Engineer: The target is N-acetylmannosamine kinase from Escherichia coli: MTTLAIDIGGTKLAAALIGADGQIRDRRELPTPASQTPEALRDALSALVSPLQAHAQRVAIASTGIIRDGSLLALNPHNLGGLLHFPLVKTLEQLTDLPTIAINDAQAAAWAEYQALEGDVTEMVFITVSTGVGGGVVSGGKLLTGPGGLAGHIGHTLADPHGPVCGCGRTGCVEAIASGRGIAAAAQGELAGADARTIFTRAGQGDEQAQQLIHRSARTLARLIADIKATTDCQCVVVGGSVGLAEGYLALVETYLAQEPAAFHVDLLAAHYRHDAGLLGAALLAQGEKL

The starting design is a 79-residue minibinder: SELREEVREKFPEPLPEDVQYLYERLENAAELYKEMSLDELLDFLVDEDIAYYSSLSEQMEEFLDFAEEYLKKIMGIED

Modelled complex:
Amino acid sequence: MTTLAIDIGGTKLAAALIGADGQIRDRRELPTPASQTPEALRDALSALVSPLQAHAQRVAIASTGIIRDGSLLALNPHNLGGLLHFPLVKTLEQLTDLPTIAINDAQAAAWAEYQALEGDVTEMVFITVSTGVGGGVVSGGKLLTGPGGLAGHIGHTLADPHGPVCGCGRTGCVEAIASGRGIAAAAQGELAGADARTIFTRAGQGDEQAQQLIHRSARTLARLIADIKATTDCQCVVVGGSVGLAEGYLALVETYLAQEPAAFHVDLLAAHYRHDAGLLGAALLAQGEKL
Amino acid sequence: SELREEVREKFPEPLPEDVQYLYERLENAAELYKEMSLDELLDFLVDEDIAYYSSLSEQMEEFLDFAEEYLKKIMGIED
Repeated sequence: MTTLAIDIGGTKLAAALIGADGQIRDRRELPTPASQTPEALRDALSALVSPLQAHAQRVAIASTGIIRDGSLLALNPHNLGGLLHFPLVKTLEQLTDLPTIAINDAQAAAWAEYQALEGDVTEMVFITVSTGVGGGVVSGGKLLTGPGGLAGHIGHTLADPHGPVCGCGRTGCVEAIASGRGIAAAAQGELAGADARTIFTRAGQGDEQAQQLIHRSARTLARLIADIKATTDCQCVVVGGSVGLAEGYLALVETYLAQEPAAFHVDLLAAHYRHDAGLLGAALLAQGEKL
Repeated sequence: SELREEVREKFPEPLPEDVQYLYERLENAAELYKEMSLDELLDFLVDEDIAYYSSLSEQMEEFLDFAEEYLKKIMGIED
């Protein structure tokens, strides 16, 4: 049984065929449409999947945003250029005539990471730190999505009531501080306008402001992890994403977590997948679903 | 394909997992060159999944240099 996996992001759309062996084949990618209308997204998805759909028996979608009842609801309207709602499952069923599921991209990645874990873990939380901060929760060996699709959106929990405005409309979210975007937005003086990668490079060269920005991110994430331990009592936290996997970052998070009371300590693991966790996680979830 | 032959000549097989990922992205970017500028293609190639790594492996950096030169060649852009 072959799954057509789709990853819908703010800047790119990806699709691949994933068989029972879990191997990703025939990867295709297109830029996310600039015009940002439902019709533009539908047309891009049609172009993306048309060469692959005859080889698959089902569709699995990992998507940015909140996924509720098979539809994308934009948490930050600017991520999809103002598109507030999109009927993902209905659209792909119409385009492909295949049974389709959809989940959030970080929830999908959490499921892929959970399946890669060894041992008898049943309680895991996944955090991805990249342009934003996302997450997913596994409890009792099952991926939690919640009735509103919000389970695991931990980047939108409070880090600092006096922190910056988040794109989601709240103030002081973890994402607004700890993410690559949050790191870059706080840069001042000589670093003003630099992206997060430049800031990481400058920190490695000894720049004091750059080091402090990365420390602020890591401290914010450590406090989130302590809150996660307090609310879920998870056995481990898996951290991924290009910021989360940056050299030295997870060790710095561990340093700050150690400063929390011992009751809130938890094992931190680096994510197994650097790429495609969303595609793989969506396909793995579809394999376990009755469609 | 011309891309596959050039990659085989310059990069030992099997490609490391990260380099294989970039190769597959380059294959997609090469299909889009008539619709996108070189800068847009390079941004597409090094997207959010890659953009924040504090250091790239030496093999990934070498592949990205190769990818830029390859895109310039198929687009008719000379040094």

Where does it sit?

Analyst: Its second helix lies along the target strand carrying Arg27 and Glu29, near target Lys12, Arg274 and His275. Its fourth helix reaches a patch around target Ala196, Ser242 and Val243. All structures and binding effects here are computed from modelled interfaces rather than measured.

Engineer: Does Y21E/N28E/M75L sacrifice binding strength?

Analyst: Binder Tyr21 hydrogen-bonds to target Lys12 and rests against Arg27 and His275. Binder Asn28 hydrogen-bonds to the strand's backbone, while Met75 makes no lasting contact. Yes, predicted strength is sacrificed, and no reliable pose emerges. Losing the ring may matter, but the substitutions are not separated.

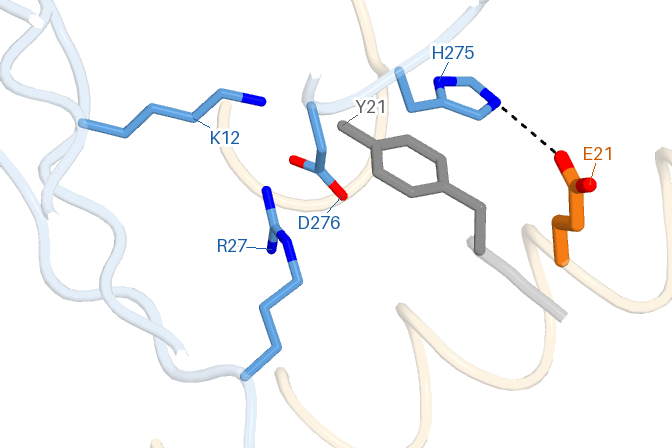
Y21E near target Lys12, Arg27 and His275, with the old side chain gray, the new one orange and target residues blue. Dashes in these pictures mark polar contacts in a single prediction; some don't hold up in repeat predictions, and the text doesn't count them.

Engineer: What happens to affinity with D18E/Y52W/Y53I?

Analyst: Binder Asp18 pairs with target Arg274, Tyr52 sits against the target's Ala196 patch, and Tyr53 touches target Ser242 and Arg274. Predicted affinity falls. With the binder's placement uncertain, the contacts cannot say why.

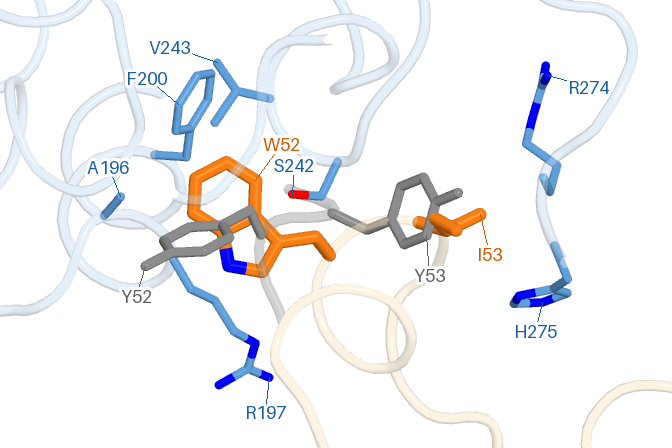
Y52W and Y53I near target Ala196, Phe200, Ser242 and Arg274.

Engineer: Could Y21L/D49Y/S55R boost binding?

Analyst: Binder Tyr21 and Asp49 both engage target Lys12, and Ser55 grazes target Glu247. No, modelled binding weakens, without a settled pose. Depriving the lysine of those partners is a plausible cause.

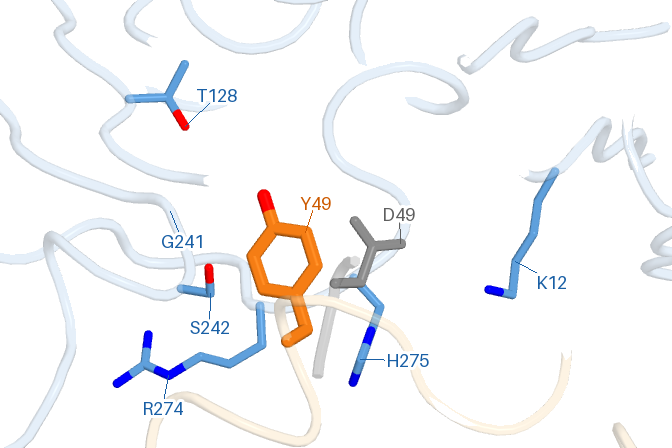
D49Y near target Lys12, Arg274 and His275.

Engineer: Quick sanity check on E24Y: gain, loss, or wash?

Analyst: Glu24, on the binder's second helix, forms a salt bridge with target Arg27. A predicted loss, with no dependable pose. In this setting, tyrosine apparently cannot make up for the charge pair.

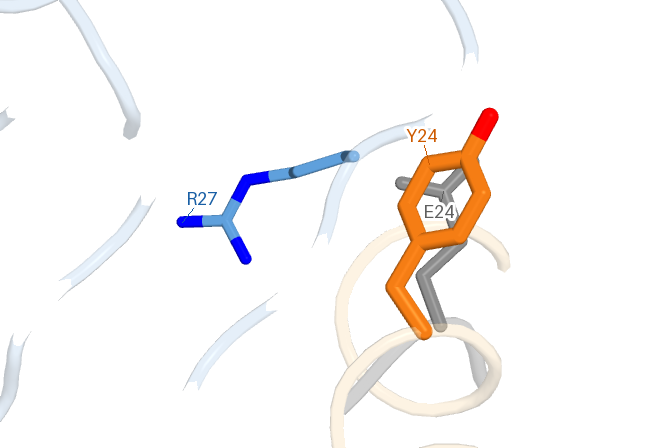
E24Y beside target Arg27.

Engineer: Does D49M cost binding strength?

Analyst: Asp49, on the binder's fourth helix, forms a salt bridge with target Lys12. Yes, predicted strength drops and the placement becomes uncertain. Methionine is uncharged, so the missing bridge is the likely reason.

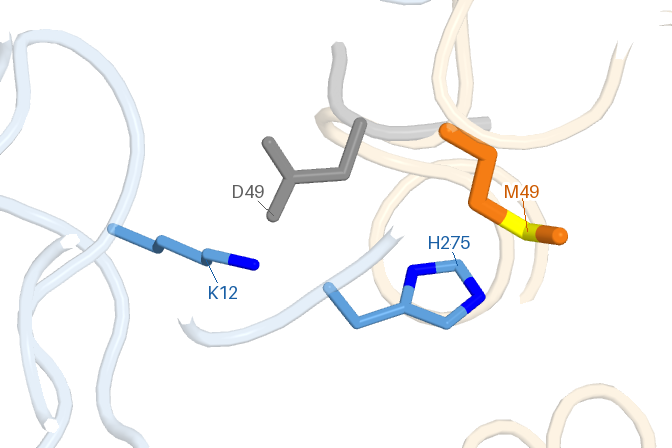
D49M laid onto the working design's pose, near target Lys12 and His275.

Engineer: How does affinity respond to N28Q/E31D/Y53Q?

Analyst: Binder Asn28 bonds to the target backbone at Arg27 and Glu29, Glu31 brushes target Arg28, and Tyr53 leans on target Ser242 and Arg274. Computed affinity falls, leaving no clear pose. Altered reach at 28 or lost ring packing at 53 could contribute.

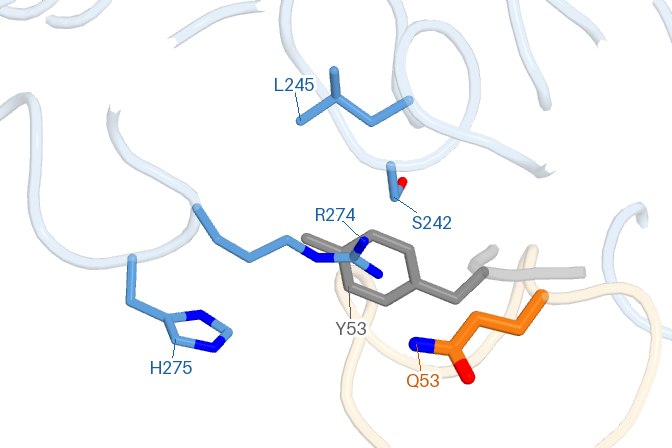
Y53Q near target Ser242 and Arg274.

Engineer: Could Y21F/E24D/Y52L strengthen binding?

Analyst: The original residues meet target Lys12, Arg27 and the Ala196 patch, respectively. No, binding is expected to weaken, and the pose is unresolved. The variant removes a hydrogen-bonding hydroxyl, shortens an acid and drops a ring, any of which might matter.

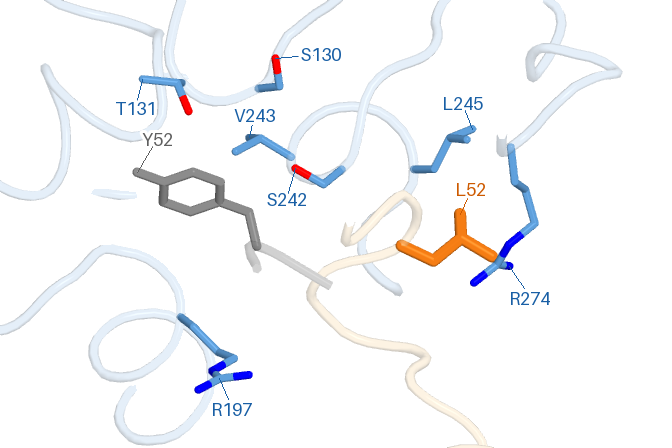
Y52L laid onto the working design's pose, near target Ser130, Ser242 and Val243.

Engineer: L32V/D49V/Y53I: gain, loss, or wash?

Analyst: Binder Leu32 skims target Glu29 through Pro31, Asp49 pairs with target Lys12, and Tyr53 contacts target Ser242 and Arg274. A computed loss, with no trustworthy placement. Removing the salt bridge may be part of it.

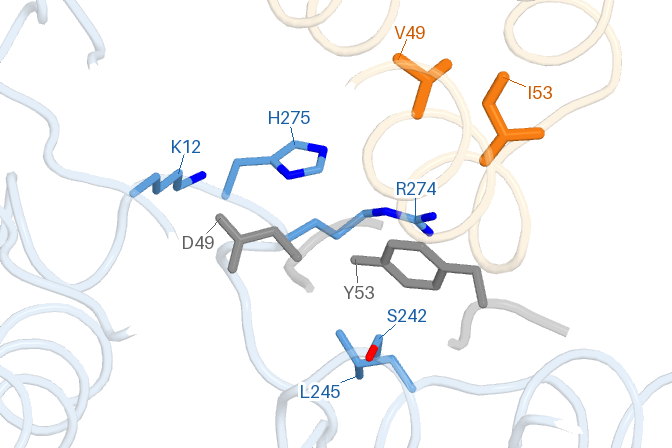
Y53I and D49V laid onto the working design's pose, near target Lys12, Ser242 and Arg274.

Engineer: Does Y52D give up binding strength?

Analyst: Binder Tyr52 nestles among target Ser130, Thr131, Gly180, Ala196, Ser242 and Val243. Yes, predicted strength declines, and no firm pose appears. A short, charged side chain probably fills this space poorly and is costly to bury.

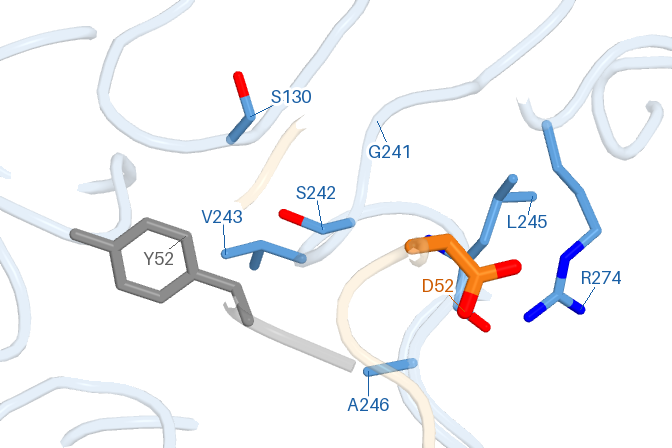
Y52D laid onto the working design's pose, near target Ser130, Ser242 and Val243.

Engineer: What does D18Q/N28A/F44L do to affinity?

Analyst: Binder Asp18 engages target Arg274 and His275, and Asn28 bonds to the target strand. Phe44, on the binder's third helix, covers target Glu29, Leu30 and Pro31. Modelled affinity falls, with the pose in doubt. Polar bonds and packing may both suffer.

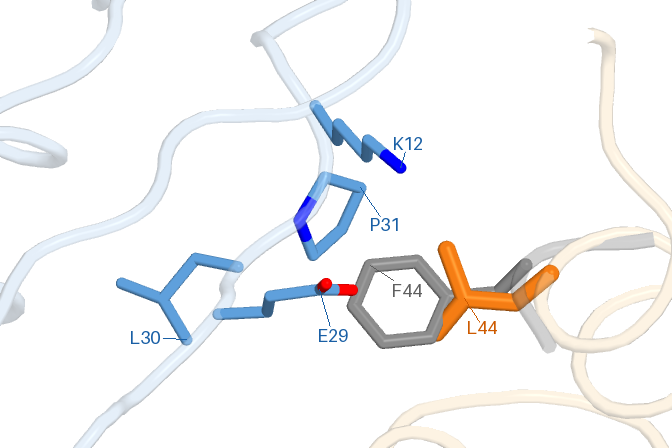
F44L near target Glu29, Leu30 and Pro31.

Engineer: Could D49V alone improve binding?

Analyst: It replaces the binder aspartate paired with target Lys12. No, predicted binding decreases, without a convincing pose. As with methionine, a hydrophobic side chain seems a poor replacement for the acid.

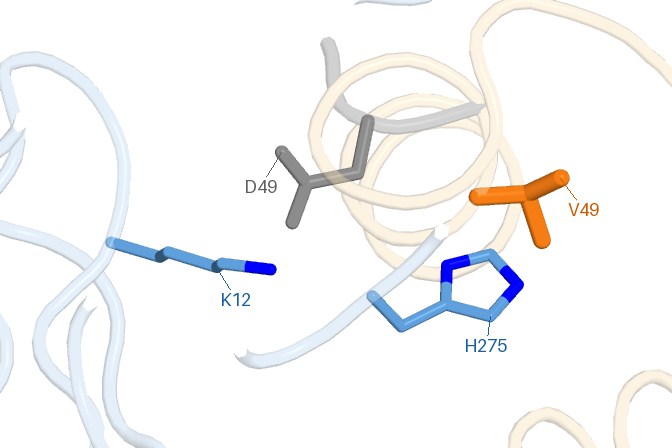
D49V laid onto the working design's pose, near target Lys12 and His275.

Engineer: Is Y52Q/Y53H/S54K a gain, a loss, or a wash?

Analyst: Both binder tyrosines touch target Ser242, and Ser54, in the binder's loop, meets target Phe200. A predicted loss, with no reliable placement. These more polar replacements may pack less well. The working design is still the starting sequence.

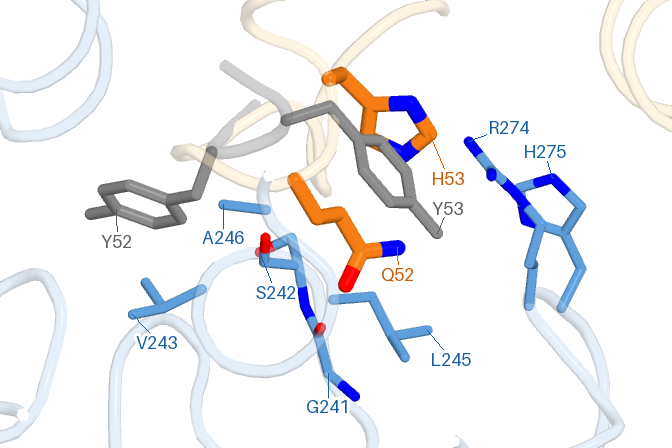
Y52Q and Y53H laid onto the working design's pose, near target Ser242, Val243 and Arg274.

Engineer: Does R25K/N28S/Y52F sacrifice binding strength?

Analyst: Binder Arg25 pairs with target Glu29, close to the target's like-charged Lys12. Binder Asn28 bonds to the strand's backbone, and Tyr52 occupies the target's Ala196 patch. No, predicted strength improves greatly, and this becomes the working design.

Binder Lys25 keeps the arginine's contacts, and Ser28 retains the backbone bond to target Glu29. Binder Phe52 leaves target Ser130 and Thr131 and picks up Arg197 and Phe200, perhaps because a ring without a hydroxyl suits that nonpolar surface. No substitution can take the credit alone. Elsewhere, binder Glu48 gains a hydrogen bond to the backbone of target Thr131, while binder Glu24 loses its salt bridge and simply rests against target Arg27.

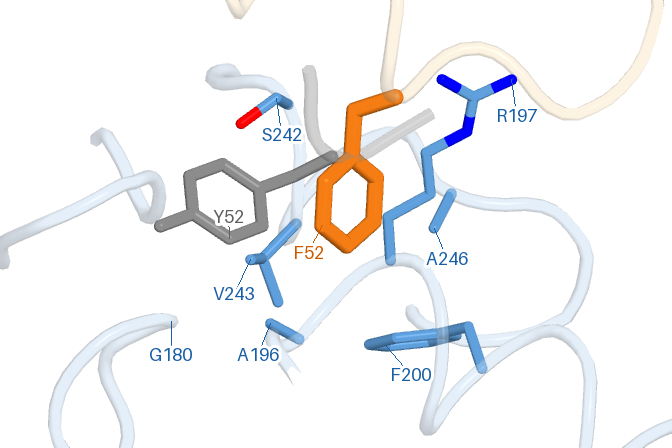
Y52F near target Ala196, Arg197, Phe200 and Ser242.

Engineer: What happens to affinity when E24Y enters this working design?

Analyst: Binder Glu24 now lies against target Arg27 without pairing charges. Predicted affinity rises, and the substitution is kept. Tyr24 hydrogen-bonds to the backbone of target Arg25 and lies across target Asp26 and Arg27. The gain comes despite like charges drawing close: binder Lys25 to target Arg27, and binder Glu27 to target Asp26. Earlier, this substitution cost a salt bridge, whereas here it probably adds contacts with little to lose.

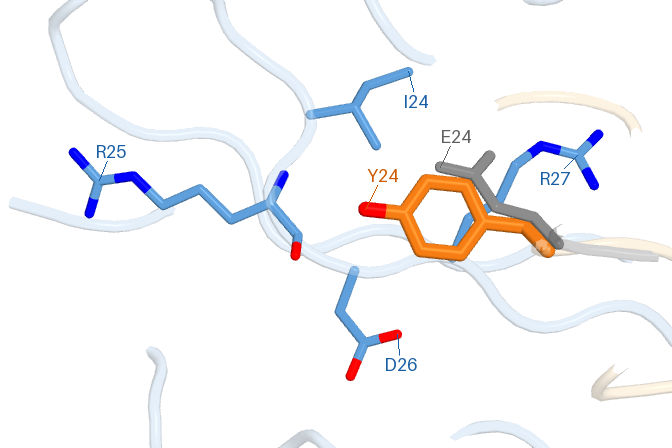
E24Y near target Arg25, Asp26 and Arg27.

Engineer: Which design comes out best overall?

Analyst: The one carrying E24Y/R25K/N28S/Y52F, with a confidently modelled interface and far better predicted binding than the start: SELREEVREKFPEPLPEDVQYLYYKLESAAELYKEMSLDELLDFLVDEDIAFYSSLSEQMEEFLDFAEEYLKKIMGIED

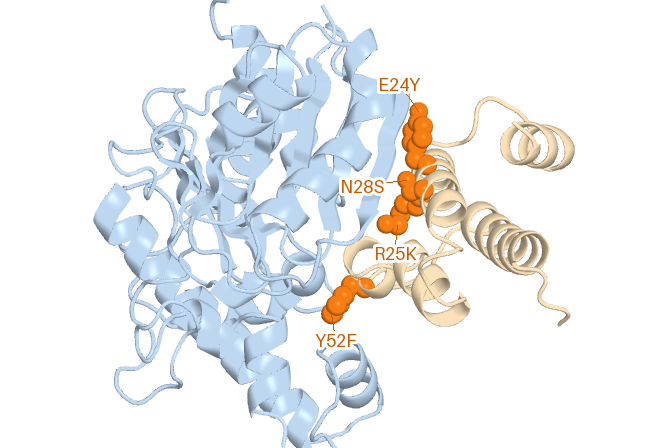
The final complex, with the target pale blue, the binder pale orange and side chains that differ from the start as orange spheres.

Engineer: What does this target want from a binder?

Analyst: The predictions favor polar partners for target Lys12: acids at binder positions 47 and 49, and tyrosine at 21. Along the target strand, they favor binder Tyr24 and Ser28 for backbone hydrogen bonds, Lys25 to pair with target Glu29, and Phe44 for packing. Binder Phe52 suits the patch around target Ala196 and Phe200, with binder Glu48 hydrogen-bonding nearby and Tyr53 against target Arg274. Most of these preferences rest on contacts or grouped substitutions.

The single substitutions argue against hydrophobic replacements for binder Asp49, against aspartate at 52, and against tyrosine at 24 while the glutamate there still forms its salt bridge.